The target was an integron gene cassette protein from bacteria.

Target sequence: MGWLWNETHHLFDVDDGSFPEICICGLSADQVSSAYSFIRKIADFVVGGPRFFNCETNCEMGLDEVENAARLVCEKKANPFHFMTRSLRYADGRVNELGVFILDNAVALDYEKGPIWGEREIETLLHIILHIKSTSPQAFLRFEETVRDCDRQTIENAISRLATT

Starting minibinder sequence: MLSRAQLLKLMLNLFRDFMVENKGYDSKEDRREIFEIFYEHQSEIRDLIDVLLEIRDEEEIIEIIYEFFEELLANQ

Predicted structure:
């Protein structure tokens, strides 16, 4: 276990019953749409049958019934929606489960804390976040109000360090 | 005032807690089923969110959500 584990593991590996959320904010419609497609591509499957509300058709639809449901959210043609993914593979790592909220200017990722989070899983998640964030110089991370400033800085520093290595 | 997205996130989190605490869904396989059940009821959830958008008191919102889950699953 290296520097990443030593600095960040307390934010991931201790099951306290919470589902922390990291929001990647300041994204354009194209960047939200691309982030959605990226996540769908790297995930082996989507859990259950999540649906989104299409405001133009006034009906709920499955995610695969349109070319890009996130695009519709950004165009104000659909409500924000959530979906859960499993077995995300990126670079040489894997994340077991990741919840995804699609907003009109942001993508928020949520995870369940617990012992499944090793250094490789943490690194993979941070690389996913970095990939999405790096599409825009305007992008920034937002954390839940209960997250301490030192913990926010820890994640920011880890991502910055990964970006330069 | 919570936004639609914030209310959806709140409902999802509370649904996970409700299913674990009241229905014994506490394994990883049960978690998949929790999401499947939640997504099955998205229209009822959306209708409730429309009501909750007009409520400012978060404790009242949480109470209404738990009452909704009890009623929703009582008919299962």
């Amino acid at each position: 276990m290296g520097w990443l584990w030593n600095e960040t593991h307390h934010l991931f590996d201790v099951d306290d019953g919470s589902f922390p959320e990291i929001c990647i904010c300041g994204l354009s419609a194209d960047q939200v749409s691309s982030a959605y497609s990226f996540i769908r591509k790297i995930a082996d499957f989507v859990v259950g049958g999540p649906r989104f509300f299409n405001c133009e058709t006034n009906c709920e639809m499955g995610l695969d019934e349109v070319e890009n449901a996130a695009r519709l959210v950004c165009e104000k043609k659909a409500n924000p929606f959530h979906f859960m993914t499993r077995s995300l593979r990126y670079a040489d790592g894997r994340v077991n489960e990741l919840g995804v909220f699609i907003l009109d200017n942001a993508v928020a990722l949520d995870y369940e804390k617990g012992p499944i989070w090793g250094e490789r899983e943490i690194e993979t998640l941070l690389h996913i976040i970095l990939h999405i964030k790096s599409t825009s110089p305007q992008a920034f991370l937002r954390f839940e109000e209960t997250v301490r400033d030192c913990d926010r800085q820890t994640i920011e520093n880890a991502i910055s360090r990964l970006a330069t290595t | 005032m919570l936004s639609r997205a914030q209310l959806l996130k709140l409902m999802l989190n509370l649904f996970r807690d409700f299913m674990v605490e009241n229905k014994g869904y506490d394994s990883k396989e049960d978690r998949r089923e929790i999401f499947e059940i939640f997504y099955e009821h998205q229209s009822e959830i959306r209708d409730l969110i429309d009501v909750l958008l007009e409520i400012r008191d978060e404790e009242e919102i949480i109470e209404i959500i738990y009452e909704f889950f009890e009623e929703l699953l009582a008919n299962q």

All structures and binding effects described here were predicted by computation, and none is an experimental finding.

Following N13A, Y39F and Q42N, predicted affinity fell sharply relative to the starting design, which remained the template (the best design so far). In binder helix 2, Y39 had hydrogen-bonded to target H82 and the M84 backbone, and Q42 to the target's R51 backbone. Phenylalanine lacks the hydroxyl and asparagine has a shorter reach, so these bonds may have failed. Binder N13 had no lasting contact. The mutant could not be placed reliably on the target.

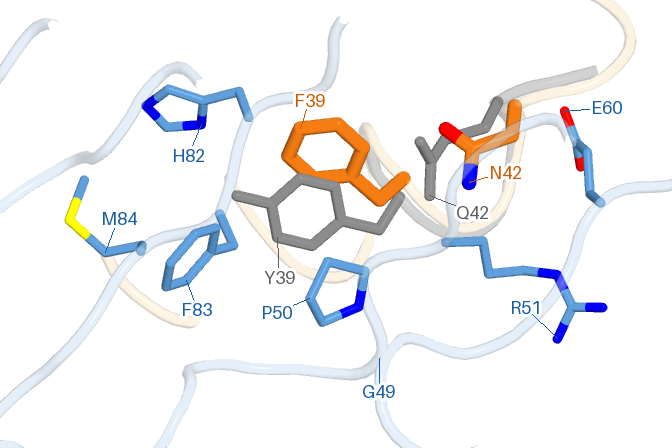
Y39F and Q42N are overlaid on the template's pose, with old side chains gray, new ones orange, and target residues, including R51, H82 and M84, blue. Dashes in these pictures mark polar contacts in a single prediction; only those that persist from model to model count as bonds in the text.

The L12Y, R16S and Q42L mutant looked like a long step backward in the prediction, with no credible binding mode. Serine could not replace the salt bridge from binder R16 to target D110, nor leucine the hydrogen bond to target R51. Tyrosine may also have crowded target H82, where binder L12 had rested.

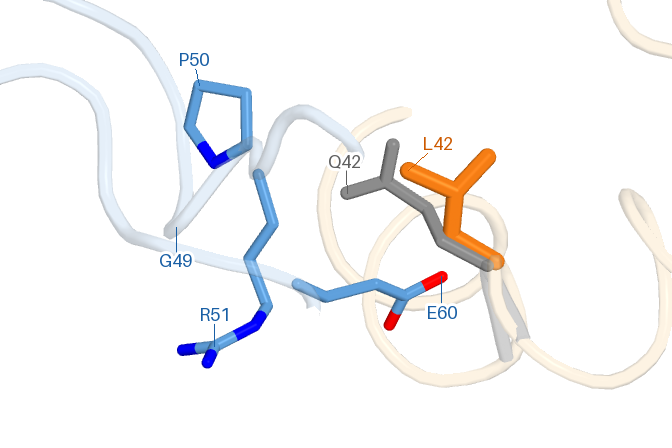
Q42L is overlaid on the template's pose beside target P50, R51 and E60.

For R31A, F35Y and E36K, the computed call was much worse. Binder R31 had lain against target F19 and paired with E112, F35 had covered target H82 and M84, and E36 had met target G48. Losing the arginine's charge and reach was a plausible cause, although no dependable complex emerged and the three effects could not be separated.

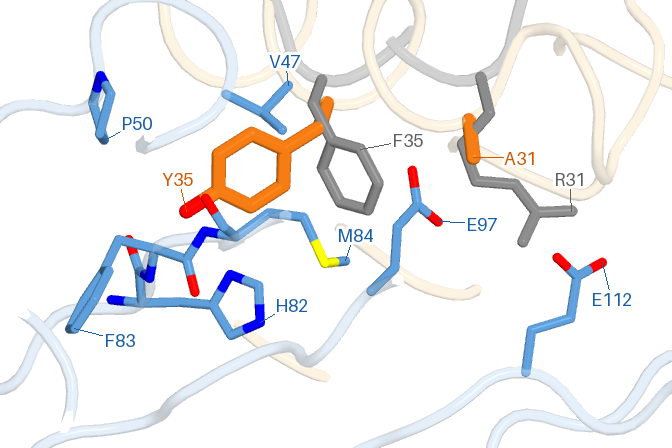
F35Y and R31A are superimposed on the template's pose near target H82, M84 and E112.

With R4M, R31I and F35I, modelled affinity dropped far below the template's, and the binder's placement became uncertain. The bridge to target E112 again lost its arginine, while a branched side chain replaced the flat ring over target H82 and M84. Either could have contributed, as could the change at binder R4, which had leaned on target N79.

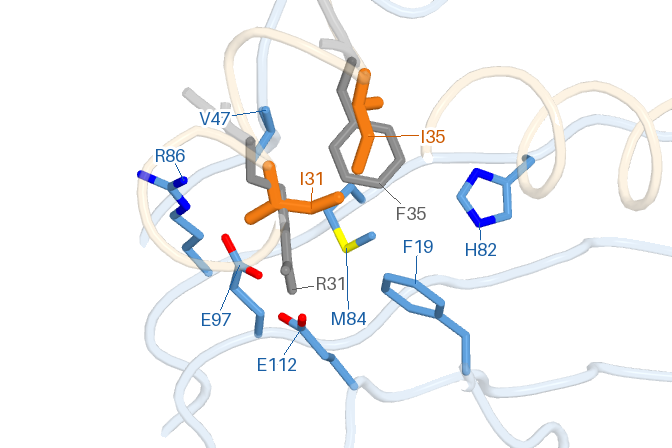
R31I and F35I are overlaid on the template's pose among target F19, H82, M84 and E112.

The R31S mutant, frankly, looked like a severe setback for predicted binding. This single mutation was enough to leave the binder without a convincing pose. Serine is short and neutral, which suggested that the interface relied on a long cationic side chain reaching the target loop residues F19 and E112.

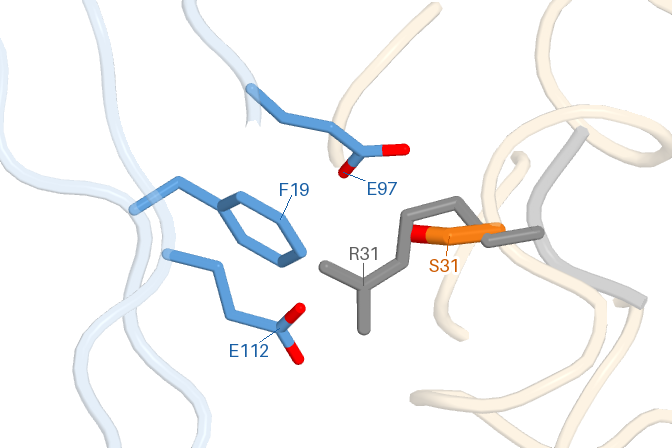
R31S is set onto the template's pose with target F19, E97 and E112.

For L8A, K9E and L12W, the predicted verdict was far worse, with no trustworthy complex. In binder helix 1, L8 had nestled against target F81 and F101, and K9 had formed a salt bridge with target E21. Alanine probably left a hydrophobic gap, glutamate would face a like charge, and tryptophan may have been too bulky beside target H82.

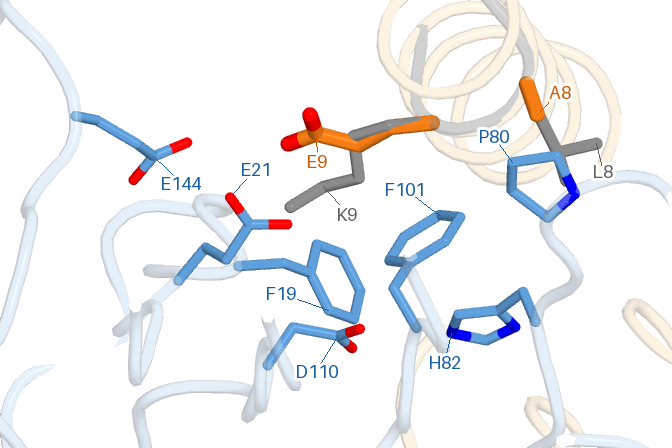
K9E and L8A are overlaid on the template's pose near target E21, P80 and F101.

After R46A, computed affinity decreased steeply against the template, and no reliable pose remained. Binder R46 had rested on target F53 and paired with E60. A methyl group cannot supply that salt bridge, on which this end of helix 2 apparently depended in this template.

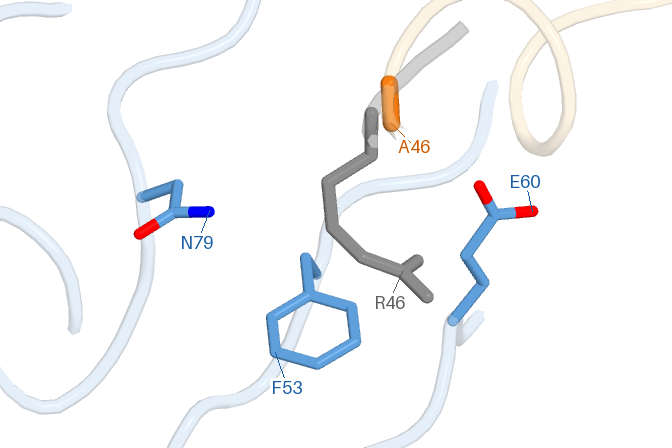
R46A is shown with target F53, E60 and N79.

The F35Y, E40S and L73M mutant looked like an improvement in the prediction and became the template. Binder Y35 kept the ring contacts with target H82 and M84, while positions 40 and 73 made no persistent contact before or after. Binder Y39 gained contact with target G48, and R32 ceased to press against target R86, though those like charges stayed close. These small shifts did not reveal which mutation helped, but tyrosine was evidently acceptable at position 35.

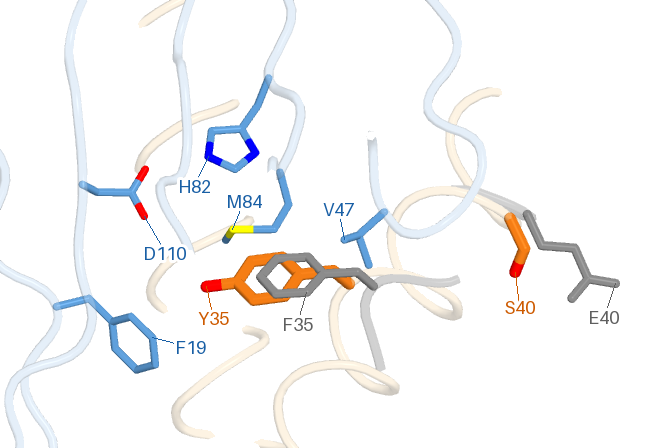
F35Y and E40S are shown with target V47, H82 and M84.

For Q42V, the modelled call was much worse, and the binder found no well-defined pose. The template's Q42 still lay against target R51 and hydrogen-bonded to its backbone. Valine's side chain cannot make that bond, which was the likely cost.

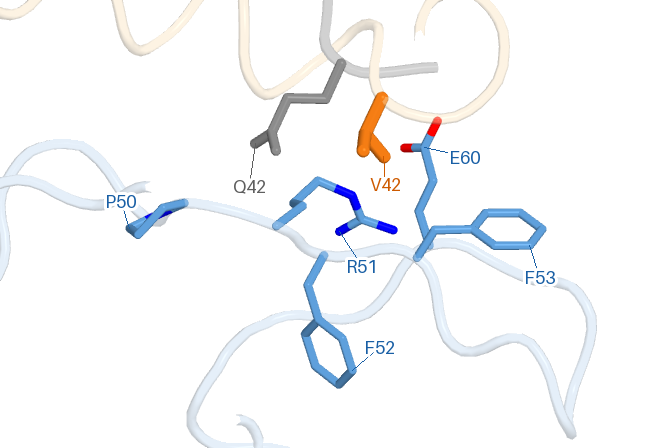
Q42V appears beside target P50, R51, F52, F53 and E60.

Following R32D, predicted affinity increased over the template, and the mutation was carried forward. Arginine had placed a positive charge near target R86. Aspartate formed a salt bridge with it and also contacted target V47. Turning repulsion into attraction apparently outweighed the new proximity to acidic target E97. Farther along the helix, binder Q42 lost its hydrogen bond and close packing with target R51.

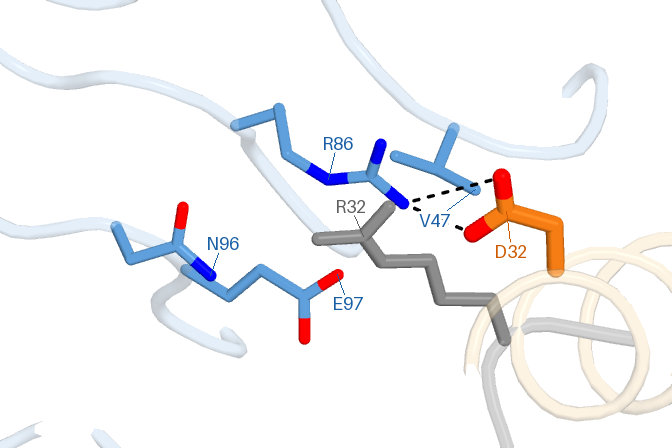
R32D is shown among target V47, R86, N96 and E97.

The R4N, L12F and R16D mutant looked like a large step backward in the model and could not be positioned with confidence. Aspartate at binder position 16 would repel target D110, the arginine's former partner. Phenylalanine may have overfilled the leucine's place against target H82 and F101, and asparagine may have fallen short of target N79.

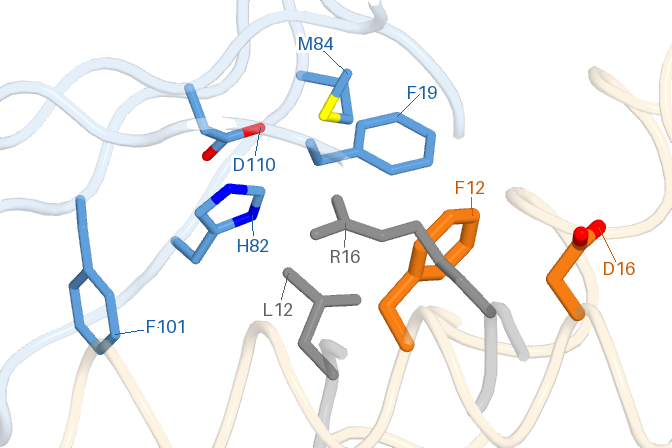
R16D and L12F are shown with target F19, H82, F101 and D110.

For R31T, E36A and Y39M, the computed verdict was far worse. Binder Y39 had spread across target G48, G49, P50, H82 and F83, whereas methionine retained only P50 and lost the hydrogen bonds. Threonine gave up the bridge to target E112, and binder position 36 merely grazed target G48 either way. The binder shifted, bringing Y35 onto target V47 but parting L8 from target F81 and breaking the bridge from R16 to target D110. Losses on helix 2 thus seemed to unsettle helix 1.

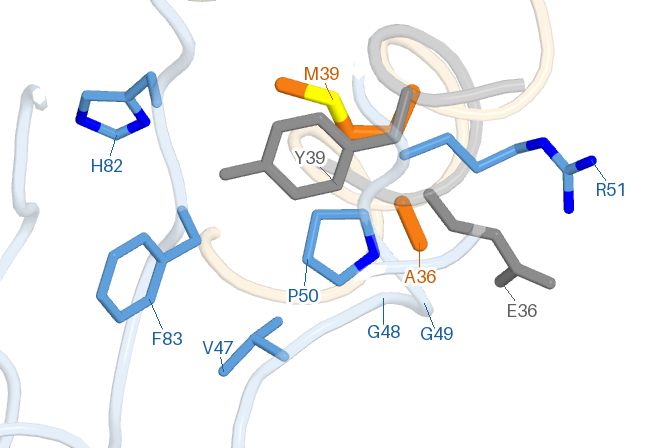
Y39M and E36A are shown against target G48, G49, P50, H82 and F83.

With R31Y, Y39G and S43Q, expected affinity fell far below the template's, and no credible complex formed. Glycine removed the whole side chain at binder position 39 and may have destabilized the helix, while tyrosine at 31 offered target E112 no positive charge. Binder S43 had only brushed target E60, so its part was unclear.

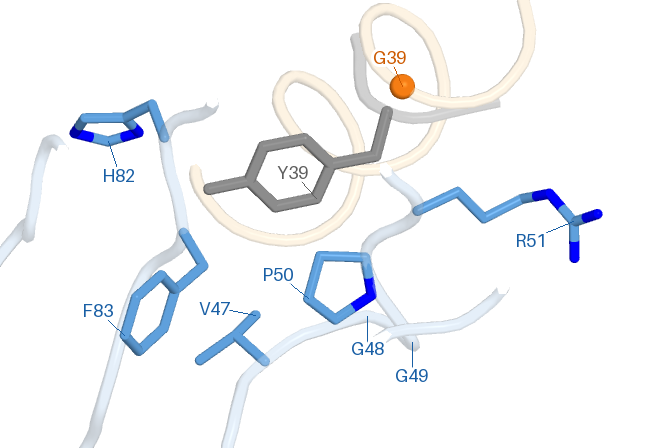
Y39G is shown with target G48, P50, H82 and F83.

The Q42V mutant, made on the current template, looked like a gain in predicted binding and was kept. Glutamine had been only skimming target R51 and E60, whereas valine fitted against target R51, F52, F53 and E60. Binder R4 gained contact with target P80, and target E60 acquired a backbone hydrogen bond from binder S43 while losing its salt bridge to binder R46. Only R32D distinguished this mutant from the earlier Q42V. With the glutamine's hydrogen bond already gone, valine presumably added nonpolar contact at little cost.

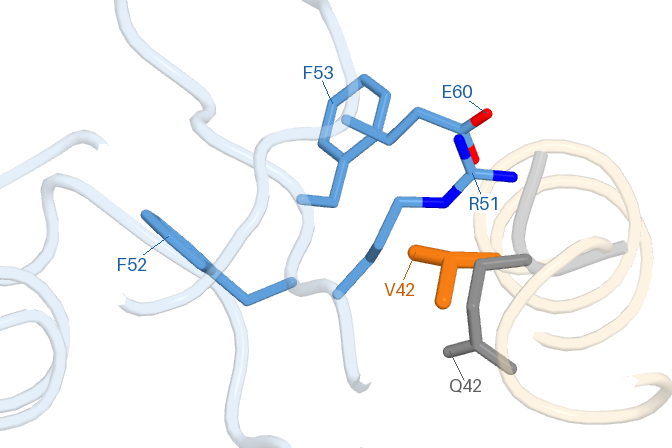
Q42V is shown against target R51, F52, F53 and E60.

For R4K, A5G and R46A, the predicted call was better, and all three entered the template. Binder K4 hydrogen-bonded to target N79 and stayed against P80, G5 loosened contact with target P80 and L103, and A46 still met target F53. Binder L8 reached target P80, K28 paired with target E112, and S43 traded its bond to target E60 for contact with F53. No single mutation could be credited. R46A, so damaging earlier, was probably tolerated because its salt bridge had already disappeared.

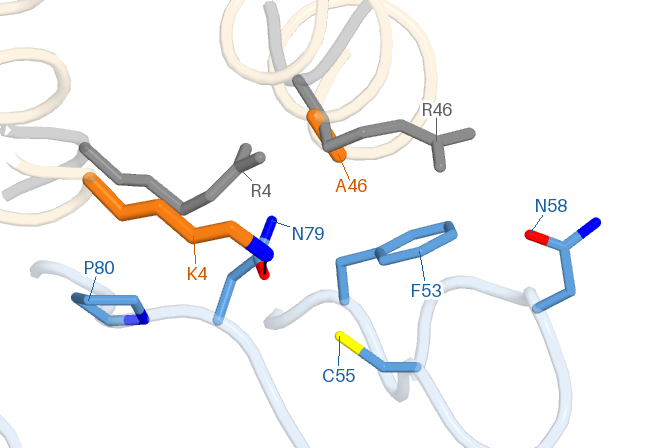
R4K and R46A are shown with target F53, N79 and P80.

After V51I, modelled affinity was essentially maintained, and the template stayed unchanged. Neither side chain at this position of binder helix 2 engaged the target steadily, so the extra carbon presumably had little to act on.

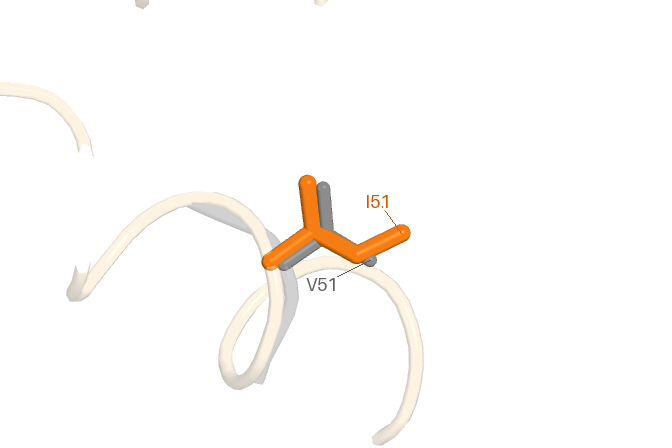
V51I is shown with no target residue near enough to be drawn.

The best design carried R4K, A5G, R32D, F35Y, E40S, Q42V, R46A and L73M. It was predicted to be far better than the starting design, with a confidently modelled interface.

Final sequence: MLSKGQLLKLMLNLFRDFMVENKGYDSKEDRDEIYEIFYSHVSEIADLIDVLLEIRDEEEIIEIIYEFFEELMANQ

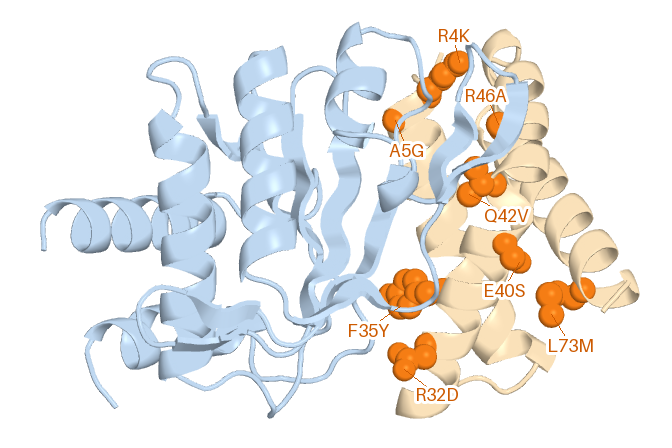
The final complex is shown with the target pale blue, the binder pale orange, and side chains that differ from the start as orange spheres.

The predictions favored a binder that laid two helices across the target's strands and loops, combining nonpolar packing with matched charges. On helix 1, this meant leucines at 8 and 12 against target F81, H82 and F101, lysine at 4 near target N79, and cations at 9 and 16 for target E21 and D110. On helix 2, it meant arginine at 31, joined by K28, for target E112, an acid at 32 for target R86, and an aromatic ring at 35 over target H82 and M84. Tyrosine at 39 supplied both broad packing and hydrogen bonds. Valine at 42 and alanine at 46 suited the patch around target F53 only in templates where the polar bonds of their predecessors had already lapsed.

The predictions disfavored replacing binder R31, facing target R86 with a positive charge, and removing a polar bond that was still in use. Replacing Y39, reversing the charge at 9 or 16, shrinking L8 and placing an aromatic residue at 12 also appeared best avoided, although each was seen only alongside other mutations.